# Antibody Fv variants against a BlaI/MecI/CopY family regulator

The starting design is an antibody Fv modelled across helices and strands of a BlaI/MecI/CopY family transcriptional regulator.

Target: MISCDYSIFYMLFETDIYIMTGFKFDPAKEGLRKTLREYEELALRYLWSIGEEGAGSGKAWREVNEDLGAEKTISRASVIFFLNRMVDQGVLGFRDATGKGGHHRIYYPLMDERGYKKYVLKTIIDSMMRDFPEEAKETLLEF

Starting design: VH: QVQLVQSGAEVKKPGASVKVSCKAFGYIFNALLLHWVRQAPGQGLEWVGWITPVLGVENYAQKFQGRVTMTRDTSISTAYMELSRLRSDDTAVYYCARLGLNQPLEPIWGQGTMVTVSS VL: DIQMTQSPSSVSASVGDRVTIACRASESISSYLNWYQQRPGKAPQLLIYAASNLYSGVPSRFSGSGSGTDFTLTINSLQPEDFATYYCQQAQYYPLTFGGGTKLEIK

Structure prediction before any mutation:
Amino acid sequence: MISCDYSIFYMLFETDIYIMTGFKFDPAKEGLRKTLREYEELALRYLWSIGEEGAGSGKAWREVNEDLGAEKTISRASVIFFLNRMVDQGVLGFRDATGKGGHHRIYYPLMDERGYKKYVLKTIIDSMMRDFPEEAKETLLEF
Amino acid sequence: QVQLVQSGAEVKKPGASVKVSCKAFGYIFNALLLHWVRQAPGQGLEWVGWITPVLGVENYAQKFQGRVTMTRDTSISTAYMELSRLRSDDTAVYYCARLGLNQPLEPIWGQGTMVTVSS
Amino acid sequence: DIQMTQSPSSVSASVGDRVTIACRASESISSYLNWYQQRPGKAPQLLIYAASNLYSGVPSRFSGSGSGTDFTLTINSLQPEDFATYYCQQAQYYPLTFGGGTKLEIK
């Protein structure tokens, strides 16, 4: 099962990067994969689809694995790690819910997909504007 | 070298307002929530709230709702916390902080800004 | 709001001692608990995240344990630089809340 072994390798690598920067961007990837692994994108798309109602980690985890298909799987621990990373980035919020099965976090989006795209763009552009203000300004004018 | 650098100490009278600034150096300011935490002299730590730098979405502790306003200017990587209608029990050191809530995110705290409220 | 109760509020100890600090949450916070060390005049510094995970660069004489409502920070073989105030902090619910602190003083 390729996805299981592959996911463990990527999770360890991304954890080290997250500790150092909190933000990852790969310009070679397409779409949201520039900043999100496949399962991460699926998790966000699910949460965007349900909006303010939000979901616990178990439901998000089940939805992600359903969408990954029969040949791929991701651990609930990996999904929880990602959800909490998105909270730290201000992409998701959370609130408490009490119900059958006890206490748990409900994660909900602070932004929609359009907002997330703008978050990525503003983060990159402001970073470049800080270090290379003249070059960044000149380059942006060419768009 | 990653830093959060805050504005200097303030002395205010009851009823006034104070605005504390927090400038980020050496990391991507827009990437992460910025928290504000205060500590009264000889007391423990108290969370005030957070702001998302890109969107400016705020989350305040209920205790401060209606008196606190958090803002930012992403072009200069600076966050602000304004507290209005100051009381003597608002005397505290105010910190801005980058926190990893339940994860190994590198935590960074500003040096703190002492706000003294006295008549 | 989740109340975080630390005990003891202060402890007097000698270099080389083992010290245990307790933190109790008024409701279950799972493992969403952090421990901070604060030296006088300085901002807090992270020691332990997620109840039991040692933050990078923190000496191995620090350890954390617990889940749910009861948590413990242990310092083995106290060093002179460990005399400080220690805070627990829950991250399960907003508002984020801290324990009242435990001041560790040299005997």
């Amino acid at each position: 099962m390729i996805s299981c072994d592959y996911s463990i390798f990527y999770m360890l690598f991304e954890t080290d990067i997250y500790i150092m920067t909190g933000f990852k961007f790969d310009p070679a990837k397409e779409g949201l994969r520039k900043t999100l692994r496949e399962y991460e994108e699926l998790a966000l798309r699910y949460l965007w689809s349900i909006g303010e109602e939000g979901a616990g980690s178990g439901k998000a985890w089940r939805e992600v694995n359903e969408d990954l298909g029969a040949e791929k799987t991701i651990s609930r621990a990996s999904v929880i790690f990602f959800l909490n990373r998105m909270v730290d980035q201000g992409v998701l919020g959370f609130r408490d819910a009490t119900g059958k099965g006890g206490h748990h976090r409900i994660y909900y989006p602070l932004m929609d997909e359009r907002g997330y795209k703008k978050y990525v763009l503003k983060t990159i552009i402001d970073s470049m504007m800080r270090d290379f203000p003249e070059e960044a300004k000149e380059t942006l004018l060419e768009f | 070298q990653v830093q959060l650098v805050q504005s200097g100490a303030e002395v205010k009278k009851p009823g006034a307002s104070v605005k504390v600034s927090c400038k980020a150096f050496g990391y991507i300011f827009n990437a992460l929530l910025l928290h504000w935490v205060r500590q009264a002299p000889g007391q423990g730590l108290e969370w005030v709230g957070w702001i998302t730098p890109v969107l400016g979405v705020e989350n305040y502790a209920q205790k401060f709702q209606g008196r606190v306003t958090m803002t930012r200017d992403t072009s200069i990587s600076t966050a602000y916390m304004e507290l209005s209608r100051l009381r003597s029990d608002d005397t505290a050191v105010y910190y801005c902080a980058r926190l990893g809530l339940n994860q190994p995110l590198e935590p960074i705290w500003g040096q703190g800004t002492m706000v003294t409220v006295s008549s | 709001d989740i109340q975080m109760t630390q005990s003891p509020s202060s402890v007097s100890a000698s270099v080389g001692d083992r010290v245990t600090i307790a933190c109790r949450a008024s409701e279950s916070i799972s493992s969403y608990l952090n421990w901070y060390q604060q030296r006088p005049g300085k901002a807090p510094q992270l020691l332990i995240y997620a109840a039991s995970n040692l933050y990078s660069g923190v000496p191995s004489r620090f350890s954390g344990s617990g889940s749910g409502t009861d948590f413990t920070l242990t310092i083995n073989s106290l060093q002179p630089e460990d005399f400080a105030t220690y805070y627990c902090q829950q991250a399960q619910y907003y508002p984020l809340t801290f324990g009242g602190g435990t001041k560790l003083e040299i005997k």

CDR-H1 and CDR-H2 lie against target residues D88 to G90 and the helix carrying Y119, K122 and T123. CDR-H3 reaches the helix running from F81 to D88, while VL meets strand residues F94, D96, H103 and R105.

Binder residues are marked VH or VL, unmarked residues belong to the target, and numbering is sequential along each chain. All structures and binding changes come from a computational model, not from measurement.

## VH L to F at position 32

VH L32, in CDR-H1, rests against D88 and Q89. The resulting mutant is predicted to be a tighter binder than the starting design, and becomes the running best. The phenylalanine keeps Q89 and trades D88 for G22, so the larger ring may span this space better.

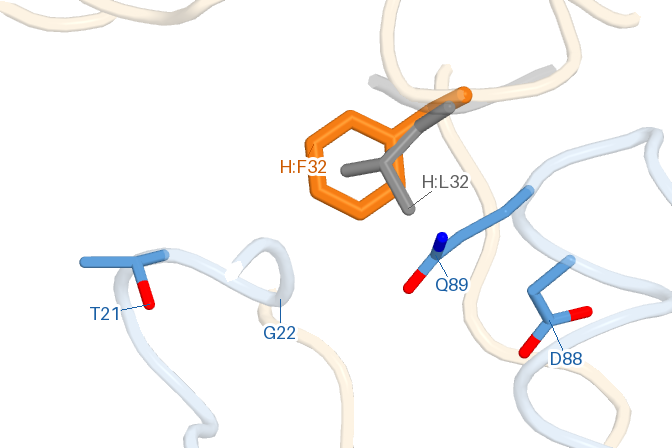
VH L to F at position 32 near G22, D88 and Q89, with the old side chain gray, the new one orange and target residues blue. These views use one predicted model apiece and draw its polar contacts as dashes; some don't hold up in repeat predictions, and the text doesn't count them.

## VH L to K at position 105, VL Y to E at 32 and VL Y to K at 93

In the running best, VH L105 has no stable partner. VL Y32 hydrogen-bonds to N84 and leans on R105, while VL Y93 touches D96 and hydrogen-bonds to H103. Predicted affinity declines, and the substitutions are dropped.

VL E32 forms a salt bridge with R105, VL K93 keeps only D96, and VH K105 stays unengaged. The pose shifts, adding some contacts but removing CDR-H1 hydrogen bonds to Y119 and K122. The losses may outweigh the salt bridge, though no single substitution can be blamed.

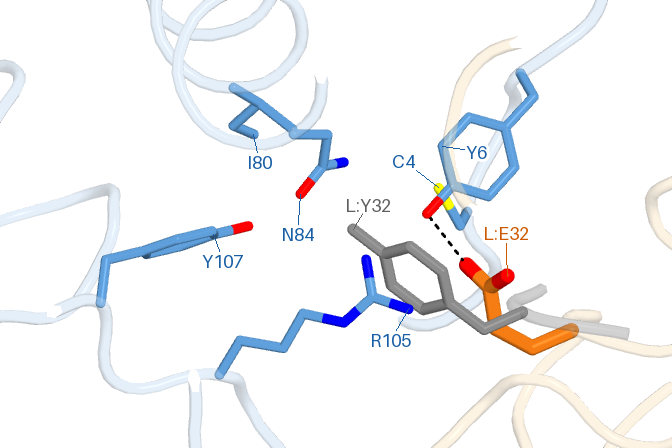
VL Y to E at position 32, near N84 and R105.

## VH L to Q at position 33

VH L33 sits against D88 and G90, its backbone hydrogen-bonded to that of D88. The mutant is modelled to associate less readily than the running best, so leucine stays. Glutamine adds a hydrogen bond to the V87 backbone but loses G90. The bond probably does not repay the cost of burying a polar group.

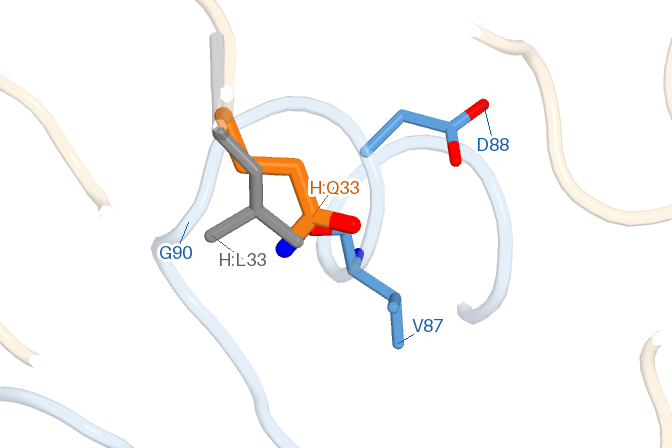
VH L to Q at position 33, with V87, D88 and G90.

## VL Y to S at position 93

VL Y93, in CDR-L3, contacts D96 and H103. Predicted binding after the substitution is about unchanged, and it is not carried forward. Serine keeps D96 but gives up H103, and VL Y32 loses its bond to N84. Those contacts seem to contribute little.

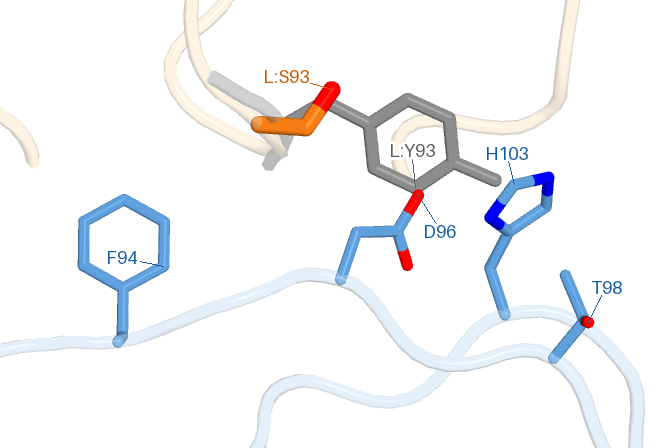
VL Y to S at position 93, beside D96 and H103.

## VL Y to N at position 94

VL Y94 lies against the target's F94. According to the prediction, asparagine makes the binder far worse at holding the target, so tyrosine stays. The mutant cannot be placed reliably, leaving its contacts unknown. Loss of ring-to-ring packing is a plausible cause.

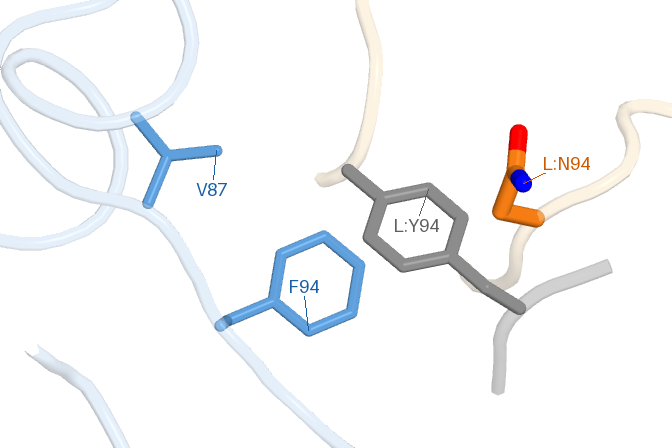
VL Y to N at position 94, with target V87 and F94.

## VH V to W at position 54

VH V54, in CDR-H2, touches Y119 and K122. With tryptophan, the binder is expected to gain affinity, and it becomes the running best. The indole also reaches K118, probably covering more of the tyrosine ring and the lysines' hydrocarbon stems.

The pose shifts too. VH I28 gains S127 and the VL Q92 backbone bonds to R105, while VH N30 and VH T52 lose contacts, so the benefit may not be purely local.

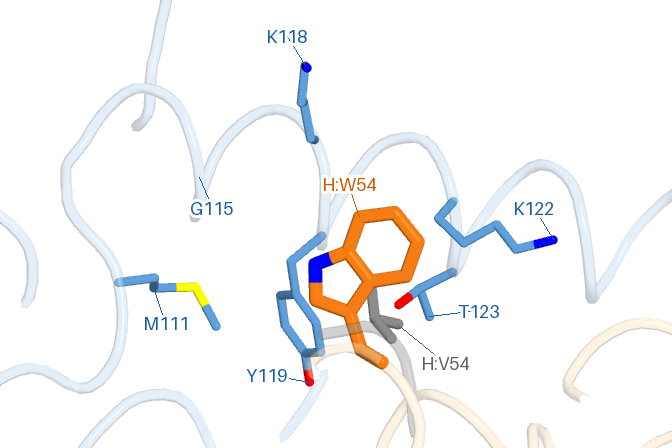
VH V to W at position 54, near K118, Y119 and K122.

## VH F to V at position 32

VH F32 now rests on Q89. The valine mutant is predicted to be a looser binder than the running best and is set aside. It touches T21 instead of Q89. Since phenylalanine also outranks leucine, this site appears to prefer a large, flat side chain.

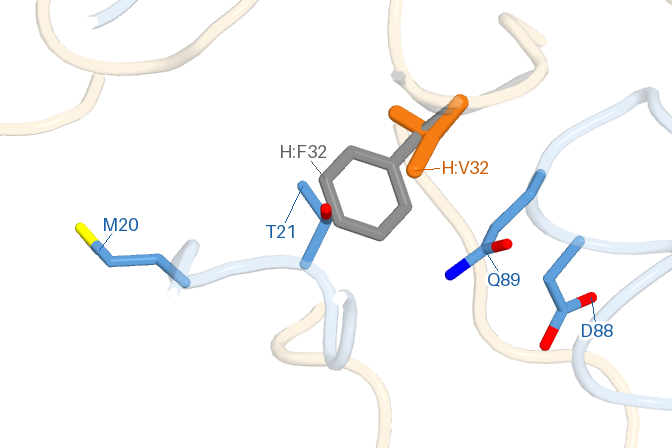
VH F to V at position 32, near T21 and Q89.

## VH N to W at position 30 and VH L to T at 33

VH N30 touches K122, while VH L33 meets G90 and the D88 backbone. Computed affinity falls steeply from the running best, and neither substitution is kept.

VH W30 lies against K122 and D126, and VH T33 adds hydrogen bonds to the V87 and G90 backbones. As with glutamine, polar bonds may be a poor exchange for leucine's packing, but the bulky tryptophan could also be responsible.

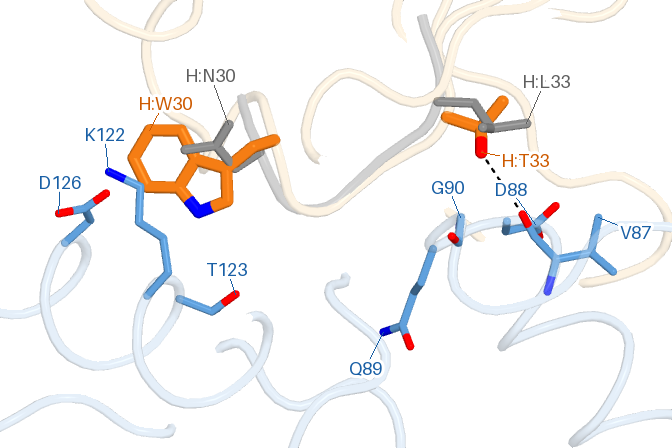
VH N to W at position 30 and VH L to T at 33, with V87, G90, K122 and D126.

## VH I to T at position 28 and VH W to F at 54

VH I28 contacts T123, D126 and S127, and VH W54 covers K118, Y119 and K122. This mutant is predicted to associate more readily and becomes the running best.

In a shifted pose, VH T28 keeps T123 and hydrogen-bonds to R130. VH F54 retains the tryptophan's partners and adds M111. The new polar contact, a snugger ring or both could explain the gain.

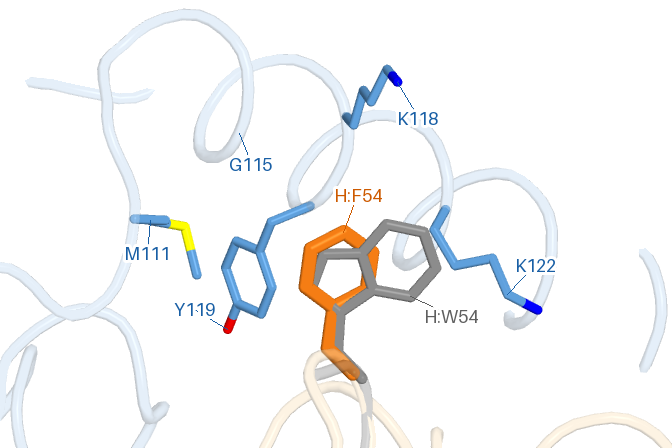
VH W to F at position 54, among M111, K118, Y119 and K122.

## VH N to T at position 30, VL Y to S at 93 and VL Y to W at 94

VH N30 touches K122 and bonds to T123, VL Y93 contacts D96 and H103, and VL Y94 meets F94. Modelled binding improves, and all three substitutions enter the running best.

VH T30 hydrogen-bonds to D126 and VL S93 to D96, both pairing a hydroxyl-bearing residue with an aspartate. VL W94 stays against F94 and bonds to its backbone, while VL Y32 loses its N84 bond. The serine alone made little difference earlier, which hints at the other two substitutions without isolating either.

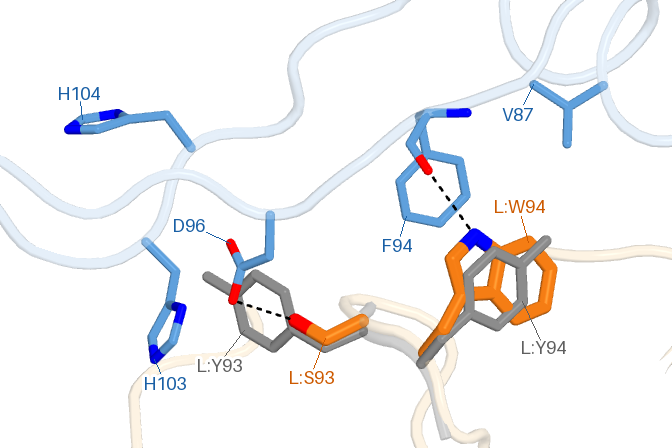
VL Y to S at position 93 and VL Y to W at 94, with target F94, D96 and H103.

## VH Y to R at position 27, VH T to A at 30 and VH L to H at 55

VH Y27 grazes R130, VH T30 engages K122 and D126, and VH L55 sits on L110 and M111. The prediction has this mutant holding the target less well, so it is dropped.

The VH R27 backbone bonds to R130. VH A30 loses the D126 bond, and VH H55 bonds to the L110 backbone but leaves M111. Either loss could account for the decline.

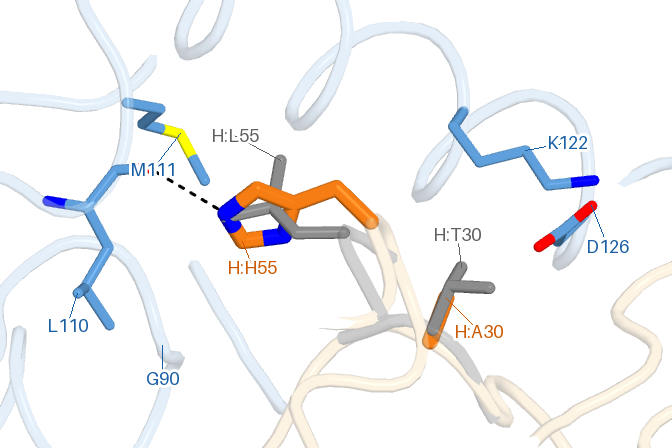
VH T to A at position 30 and VH L to H at 55, with L110, M111, K122 and D126.

## VH P to S at position 104

VH P104, in CDR-H3, makes no lasting target contact. The mutant is expected to match the running best in affinity, and proline stays. Serine only brushes I19, suggesting a peripheral position. New VL contacts with N84 and H103 bring no evident benefit.

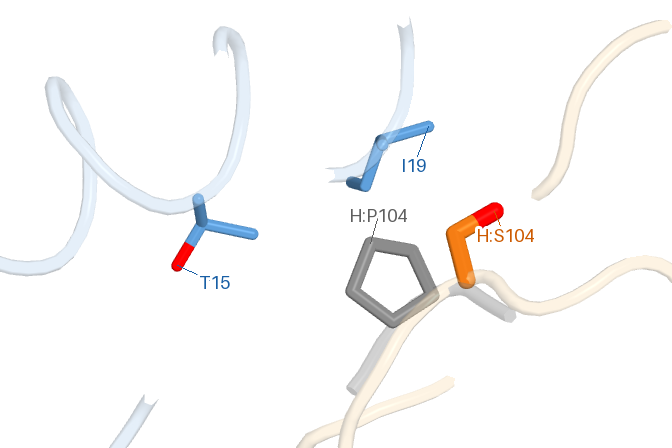
VH P to S at position 104, near T15 and I19.

## VH L to R at position 101

VH L101 nestles against V87 and D88, its backbone bonded to D88. The arginine mutant is a looser binder in the model and is not kept. The backbone bond survives, but the side chain moves to F94 and lies close to R105. Charge repulsion and lost packing on V87 are likely causes.

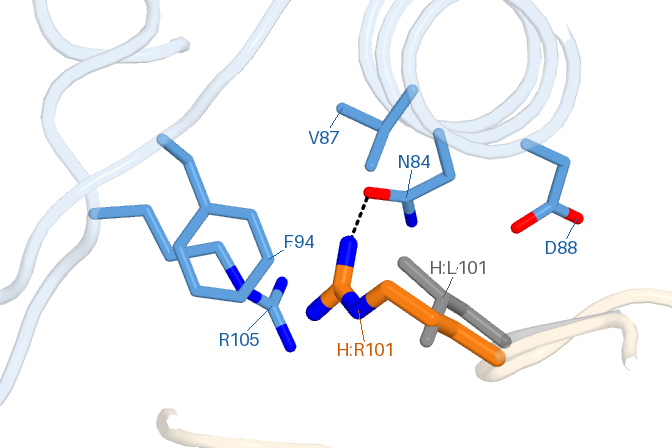
VH L to R at position 101, with V87, D88, F94 and R105.

## VH N to Y at position 102

VH N102 only skims N84 and R105. Predicted affinity shows no real departure from the running best, so asparagine stays. Tyrosine contacts N84, V87, D88 and R105, with hydrogen bonds to the last two. These richer contacts do not explain the flat result.

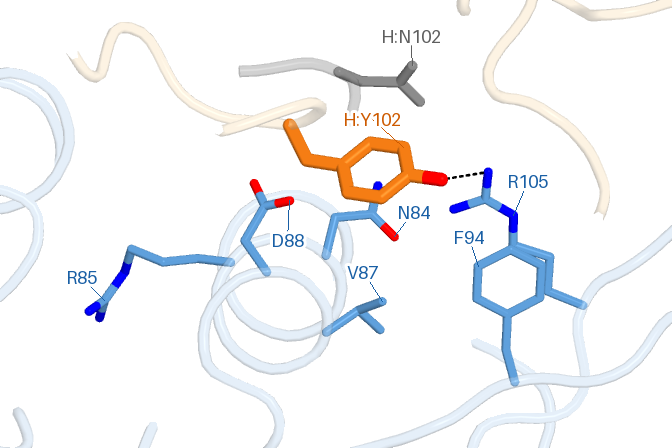
VH N to Y at position 102, among N84, V87, D88 and R105.

## The overall best design

The best design carries VH T28, VH T30, VH F32, VH F54, VL S93 and VL W94. Its predicted binding is far better than that of the starting design, and its interface is modelled with confidence.

Final design: VH: QVQLVQSGAEVKKPGASVKVSCKAFGYTFTAFLLHWVRQAPGQGLEWVGWITPFLGVENYAQKFQGRVTMTRDTSISTAYMELSRLRSDDTAVYYCARLGLNQPLEPIWGQGTMVTVSS VL: DIQMTQSPSSVSASVGDRVTIACRASESISSYLNWYQQRPGKAPQLLIYAASNLYSGVPSRFSGSGSGTDFTLTINSLQPEDFATYYCQQAQSWPLTFGGGTKLEIK

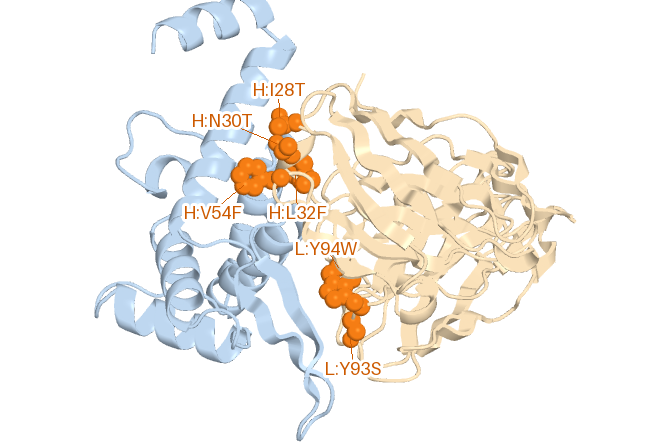
The final complex, with the target pale blue, the binder pale orange and side chains that differ from the start as orange spheres.

## What this target wants

The predictions favor aromatic side chains at VH 32 against Q89, at VH 54 against K118, Y119 and K122, and at VL 94 against F94. They favor leucine at VH 33 and VH 101, where nonpolar packing accompanies backbone hydrogen bonds to D88. Threonines at VH 28 and VH 30, bonding to R130 and D126, and leucine at VH 55 are supported only by combined substitutions. VL 93, VH 102 and VH 104 tolerate the single substitutions tried.

The predictions argue against replacing the rings at VH 32 or VL 94 with small side chains, placing positive charge at VH 101 near R105, or trading leucine's packing for extra hydrogen bonds.